Student: The target is the ribonuclease P protein component from Pseudomonadota: MHALRFTKQAKLIKTDEFSSVFNFRKRIFAQFLAVHYQPNALARPRLGLVVGKKTAKSAVHRNYMRRVLREFFRLHQQSINPLDLVVRVQKKFNKKDFLAVVQEFDSLLKKVNQRTSLNSQQNNTNASPLKGNQPL
The starting binder is: EELSFSELVTAEGLNAIKYLAMLAEAFSESDGEVDAEMEFEHEGKWLTIELEADNDEESIQKALEKAAEIIIEFIQ

Modelled complex:
């Protein structure tokens, strides 16, 4: 069984060397959410969700907040560049905040797309200038 | 016989480690204890990994090691 040896090797992976090698990690902070992002080598985006227990002490409430973000991501994932996302909830939100939170998340995703498209602006062919002039 | 991590993982495994490193950054920037989830896909099958960690290095390392074990078993 390799569990103990793998655990030792996994420790080595977490070193500052890996952080230095993967120094494409970017962050954007807003009112409710912070987004960490990094381009990936996949054909789709991936989502990670982080909620502090000081942000919301109830596990049920933390699950609600993750569910809101997860469902918004799922519905809009085709419009997101292929990147790894970690969304951290930094301020508790509830049903009354729903519209504000999804508008904030939408804005953050657009910013992440813009920032990652600048590094791949040569890939602007996917946006097509014909479509960029609007099927008005 | 001891194996390095690079000998135990595929390119997909390395991509998962990059994702875990980003999760570690998010944990370290959080205020206190967190719970988290991340999605992982392999060959059309989906996995959601649920984690808890404090924001200290030892707790984060343990959470990442647990996630890595789950992912490697899932890929195999």

Tutor: All structures and binding effects here are predictions, not measurements, and may be mistaken.

Student: The first step changes the binder by I17->M and A21->Y. I17 rests on the target's I13; A21 has no steady partner. What is the predicted consequence?

Tutor: Reduced binding. M17 meets target F6 and F18, and Y21 reaches I13, F18, F22 and F24, but contacts with target Q38, V86 and V51 are lost. The added bulk may disturb the fit. The starting design remains the reference.

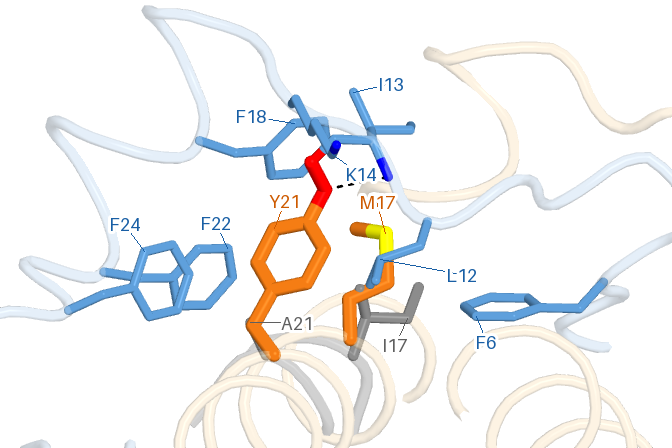
I17->M and A21->Y near target F6, I13, F18 and F22, with old side chains gray, new ones orange and target residues blue. Each close-up shows one of several predicted models, with close polar atoms joined by dashes; a bond that most other predictions lack is treated as absent in the text.

Student: Binder D35 and E37 pair with the target's strand and form salt bridges, D35 with R62 and R66, E37 with R66 and R70. Are D35->I and E37->I expected to increase affinity?

Tutor: No; a large decrease is expected, with no reliable bound structure. Isoleucine suits strands, but presumably cannot replace acids facing arginines.

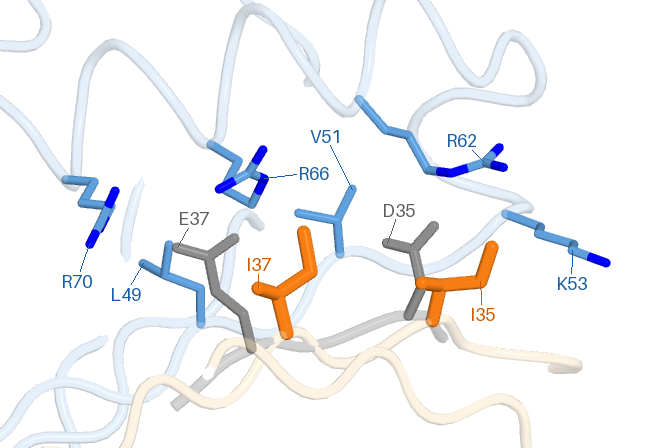
D35->I and E37->I beside target R62, R66 and R70.

Student: Binder M22 lies against target H36, Y37, Q38 and D84 through V86, while S28 has no steady contact. Are M22->L and S28->L neutral?

Tutor: No, they are predicted to be beneficial. L22 keeps most of methionine's partners, and L28 reaches target F22. That added hydrophobic contact may help, though neither change is isolated. This becomes the reference.

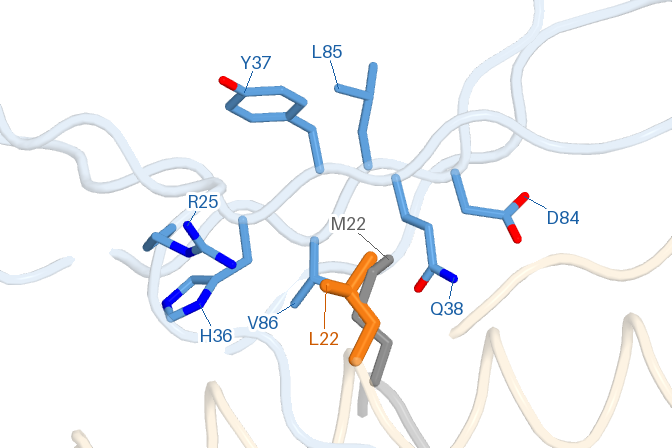
M22->L among target H36, Y37, Q38 and V86.

Student: Binder L8 grazes target Q9, and L64 rests on target F18. How do L8->I and L64->M fare?

Tutor: Predicted binding is essentially unaltered. I8 brushes target R5 and Q9, and M64 still meets F18, as suits conservative swaps. The reference stays.

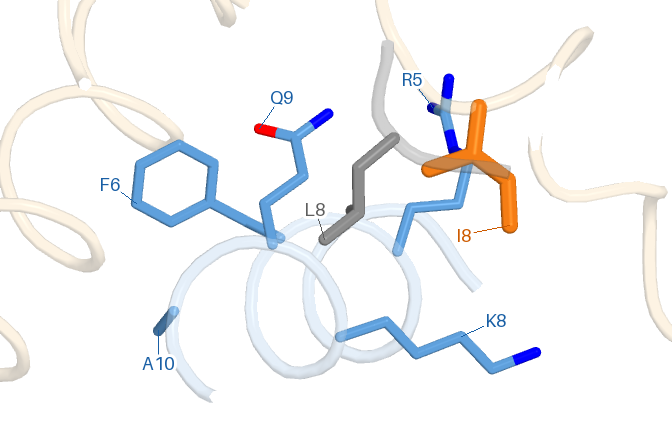
L8->I near target R5 and Q9.

Student: Binder D31 forms a salt bridge with target K54, and E39 a backbone hydrogen bond with target L47. Should D31->R and E39->F raise affinity?

Tutor: No; little change is expected, so neither is kept. The binder shifts and the bridge goes, but F39 keeps the backbone bond and lies against target R70, F73 and R74, perhaps compensating.

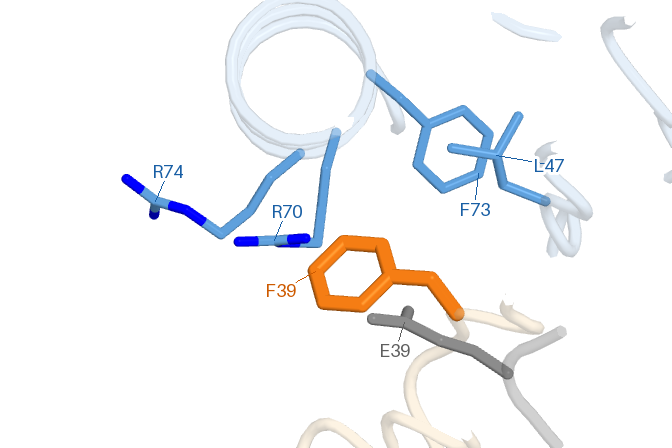
E39->F beside target L47, R70, F73 and R74.

Student: Binder E33 holds target K53 by backbone bond and salt bridge, and Q76 touches target A3. Are E33->W and Q76->E neutral?

Tutor: No, they are predicted to be detrimental. W33 keeps the backbone bond but cannot pair with lysine's charge, and E76 has no steady partner. The missing bridge is a plausible cause.

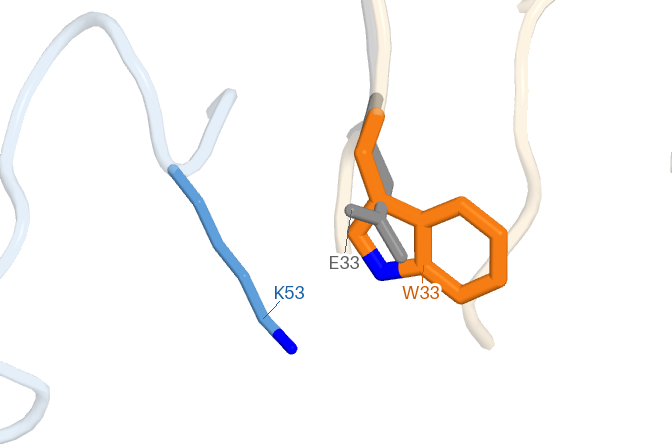
E33->W beside target K53.

Student: Binder A26 sits against target H36, and E37 bridges target R66 and R70. What follows from A26->Y with E37->F?

Tutor: Greatly reduced predicted binding, with no dependable placement of the binder. Losing E37's charge again is suspect, though tyrosine may also overfill position 26.

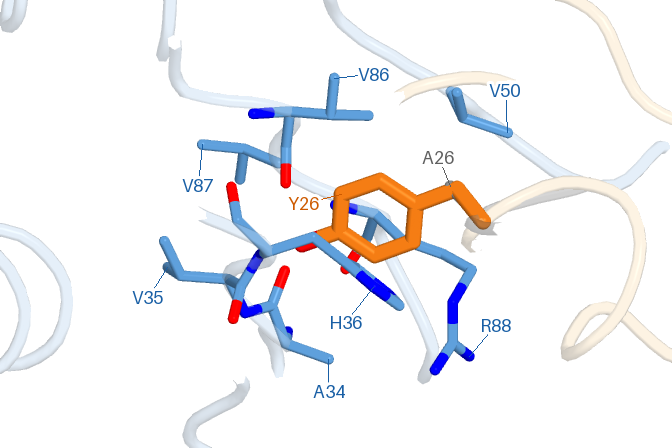
A26->Y, laid onto the earlier pose, near target H36, V50, V86 and R88.

Student: Binder E29 bridges target R27 and R88, and V34 nestles against target V50, V51 and G52. Is affinity expected to rise with E29->K and V34->F?

Tutor: No; a large drop is expected, and the bound arrangement is unresolved. Lysine might repel the arginines, or phenylalanine might crowd the paired strands; this step cannot separate them.

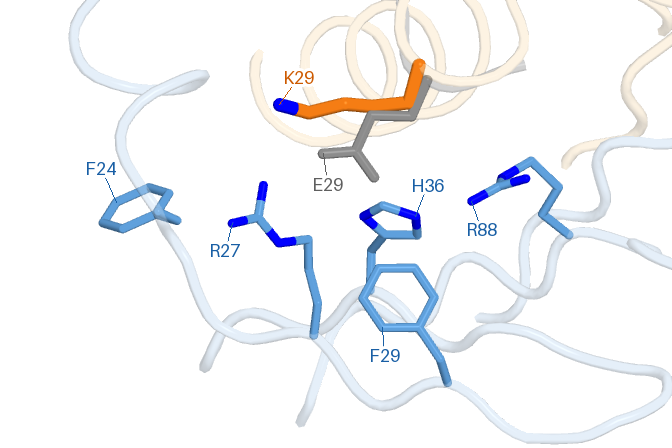
E29->K near target R27, H36 and R88.

Student: Binder K18 brushes target Q38, and L22 covers the target patch around H36 and V86. Are K18->P and L22->Y neutral?

Tutor: No, they are computed to be highly detrimental. P18 has no steady contact, Y22 retains only target Q38 and V86, and the binder shifts, losing contacts along its strand. Proline probably disrupts the helix, and tyrosine may fit poorly.

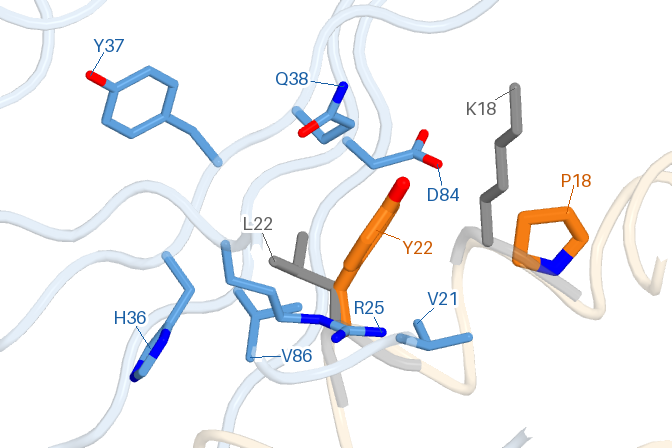
K18->P and L22->Y near target H36, Q38 and V86.

Student: Binder E33 pairs with target K53, and E65 leans on target K14. What do E33->R and E65->N do?

Tutor: They reduce predicted binding. The binder moves, R33 loses both bridge and backbone bond and merely skims target K54, and N65 skims I13. Both replacements of E33 accompany a decline, suggesting its charge matters.

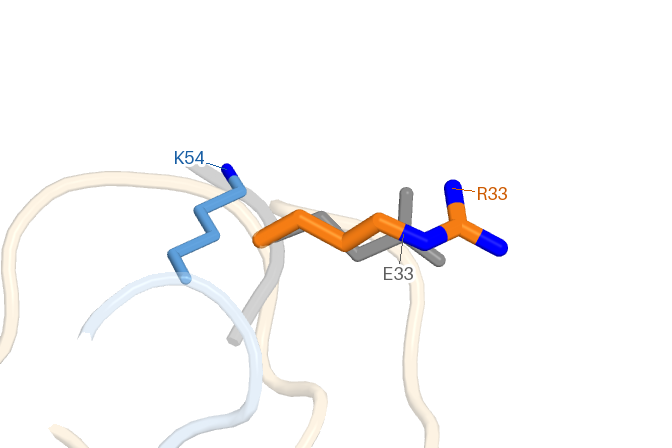
E33->R near target K54, with the old binder laid onto the new pose.

Student: Binder W46 rests on target R44, and Q61 grazes target K14 and T15. Should W46->L and Q61->S increase affinity?

Tutor: No; it is expected to stay about level. Neither new residue has a steady partner, so the old contacts seem dispensable, though a new bridge from binder E41 to target R44 may compensate. The reference stands.

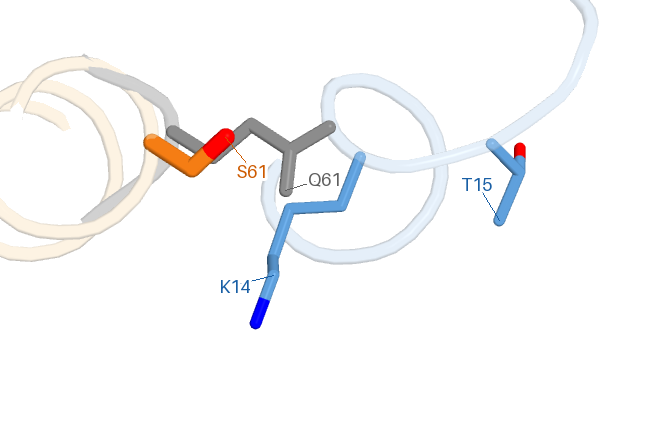
Q61->S near target K14 and T15.

Student: Binder A26 touches target H36, and D35 bridges target R62 and R66. Are A26->V and D35->E neutral?

Tutor: No, the prediction is beneficial. The binder shifts, and V26 contacts target V50, V86 and R88 as well as H36. E35 keeps its bridges and backbone bond while reaching target K53. Valine plausibly fills spare room, while glutamate adds reach with the same charge. Both enter the reference.

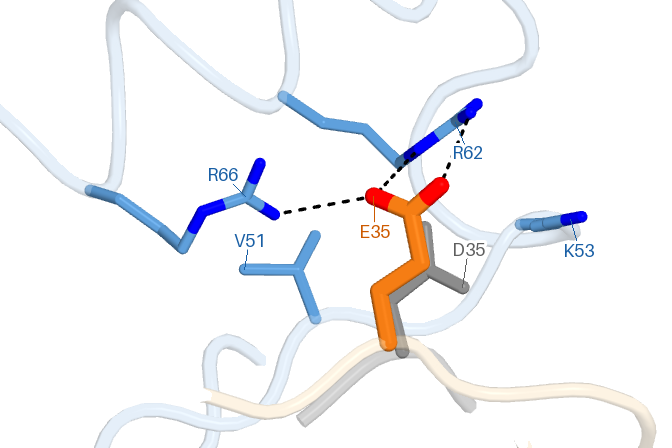
D35->E among target V51, K53, R62 and R66.

Student: Binder S30 skims target V50 and R88, and L64 now has no steady partner. What comes of S30->P and L64->E?

Tutor: Sharply reduced predicted binding. P30 makes no steady contact, E64 just reaches target F6, and binder V34 slips off target V50 and V51. Proline may distort the loop before the strand, or glutamate may destabilise the binder's core.

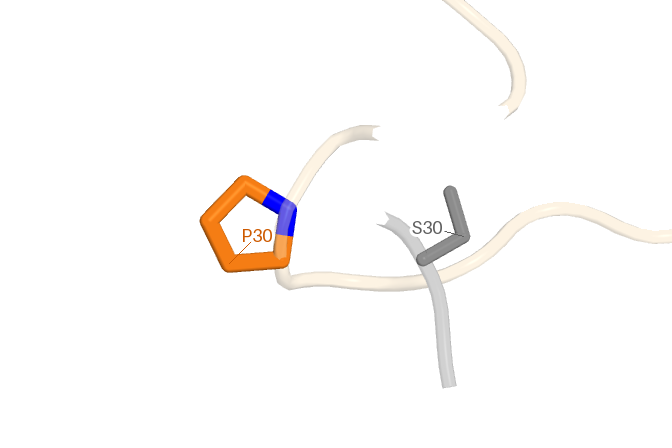
S30->P, with the old binder laid onto the new pose and no target residue close enough to draw.

Student: Binder L22 covers the H36 and V86 patch, and F27 rests on target V50. Is an increase expected from L22->K and F27->L?

Tutor: No; a decrease is expected. K22 keeps most partners but loses target D84, and L27 only brushes V50. Placing a charge on a partly hydrophobic patch may be costly.

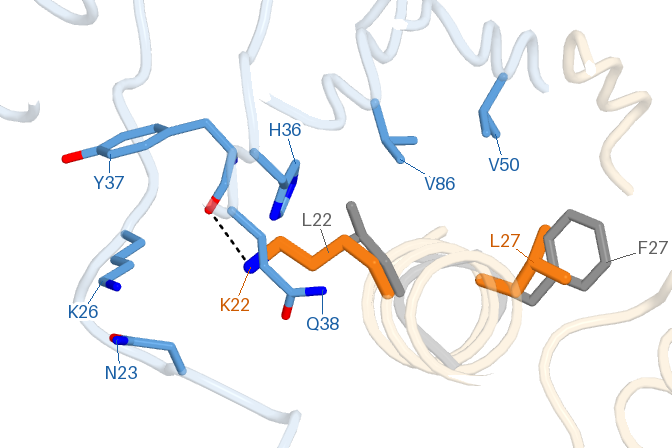
L22->K and F27->L near target H36, Q38, V50 and V86.

Student: Binder F27 again starts against target V50, while E50 has no steady contact. Are F27->I and E50->F neutral?

Tutor: No, they are modelled as beneficial and join the reference. I27 hardly meets V50, but F50 lies against target R66. An aromatic ring suits arginine's flat, charged end, which may explain the gain, though the changes come together.

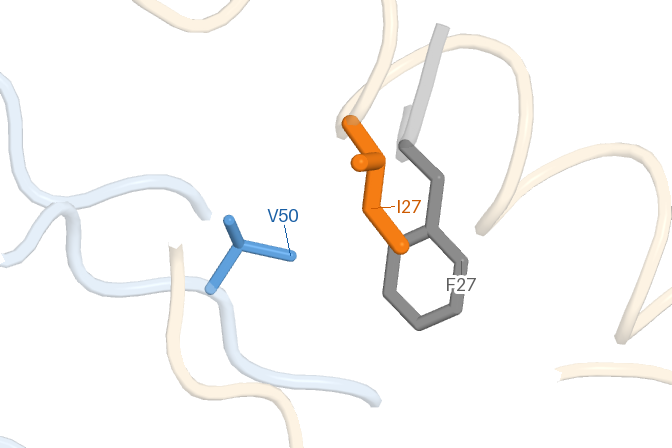
F27->I beside target V50.

Student: Neither V9 nor Q76 of the binder now touches the target steadily. How do V9->H and Q76->M fare?

Tutor: Binding is predicted to be about unaltered. Neither replacement finds a partner, and neither is kept.

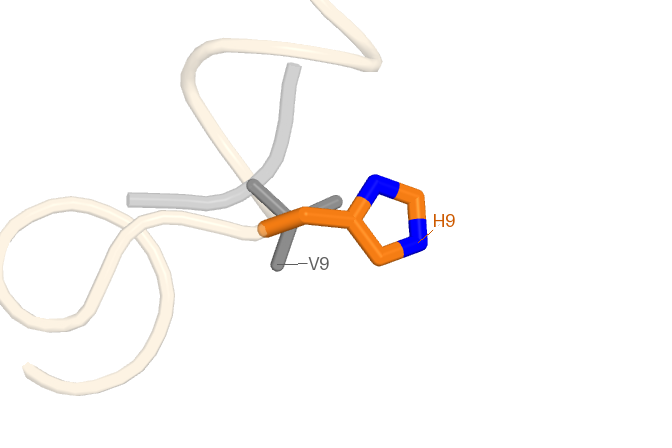
V9->H, with the old binder laid onto the new pose and no target residue close enough to draw.

Student: Binder V9 is unengaged, and E29 now bridges only target R27. Should V9->A and E29->K raise affinity?

Tutor: No; no real change is expected, so the reference holds. A9 stays unengaged, and K29 is tolerated despite the like charge of R27. That points toward V34->F in the earlier collapse, although the reference has since changed.

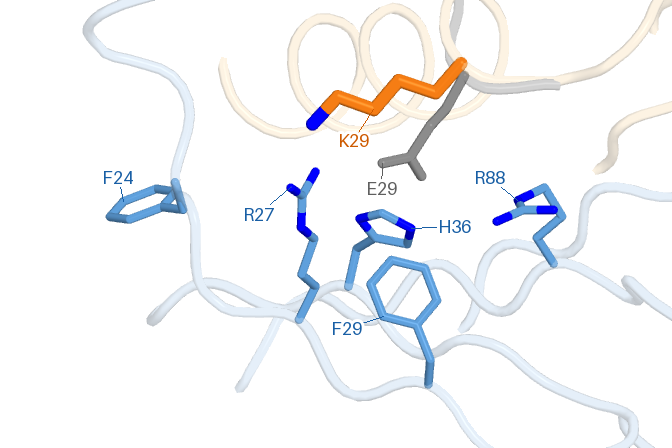
E29->K near target R27 and R88.

Student: Binder E29 bridges target R27, and F40 rests on target R46. Are E29->L and F40->Q neutral?

Tutor: Yes, about neutral in the prediction, and not kept. L29 brushes target R27, H36 and R88, while Q40 hydrogen-bonds to R46, perhaps making up for the lost ring.

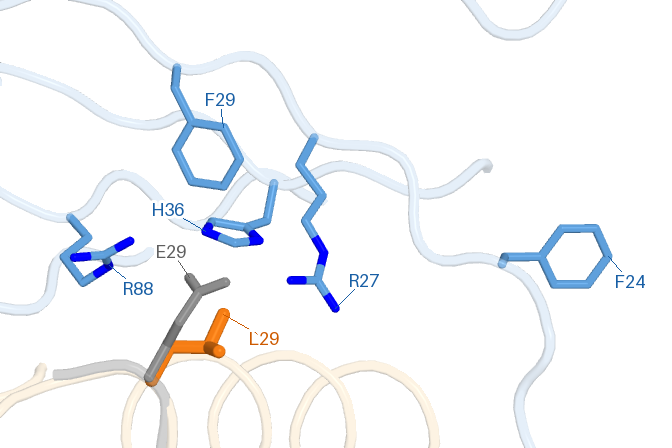
E29->L near target R27, H36 and R88.

Student: Which design is best overall?

Tutor: The one carrying M22->L, S28->L, A26->V, D35->E, F27->I and E50->F, predicted to bind far better than the start: EELSFSELVTAEGLNAIKYLALLAEVILESDGEVEAEMEFEHEGKWLTIFLEADNDEESIQKALEKAAEIIIEFIQ

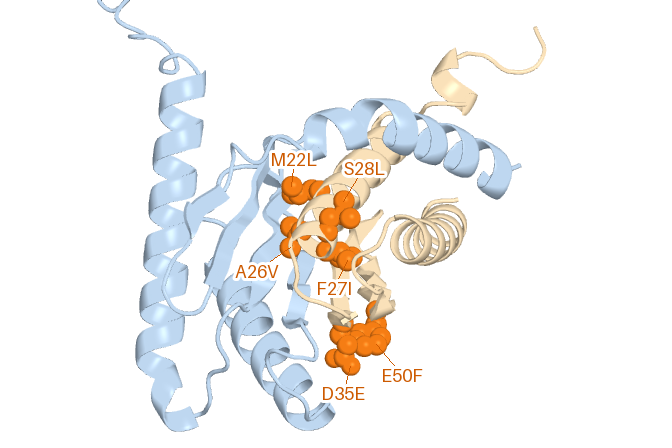
The final complex, target pale blue and binder pale orange, with side chains that differ from the start as orange spheres.

Student: What does this target want from a binder?

Tutor: The predictions favor a strand paired with the target's backbone from L47 to K53, with acids at binder positions 33, 35 and 37 facing target K53, R62, R66 and R70. They favor a compact valine at 34 and possibly an aromatic at 50 against R66. On the binder's helix, they favor moderate hydrophobics, L22 and V26, over target H36 and V86, while Y19 bonds to the target's backbone, though it is never varied.

Binder positions 9, 29, 31 and 39 appear more tolerant. The predictions argue against removing the central acids, large aromatics at 21, 22, 26 or 34, charge at 22 or 64, and proline at 18 or 30. Since every step pairs changes, these single-position lessons remain inferences.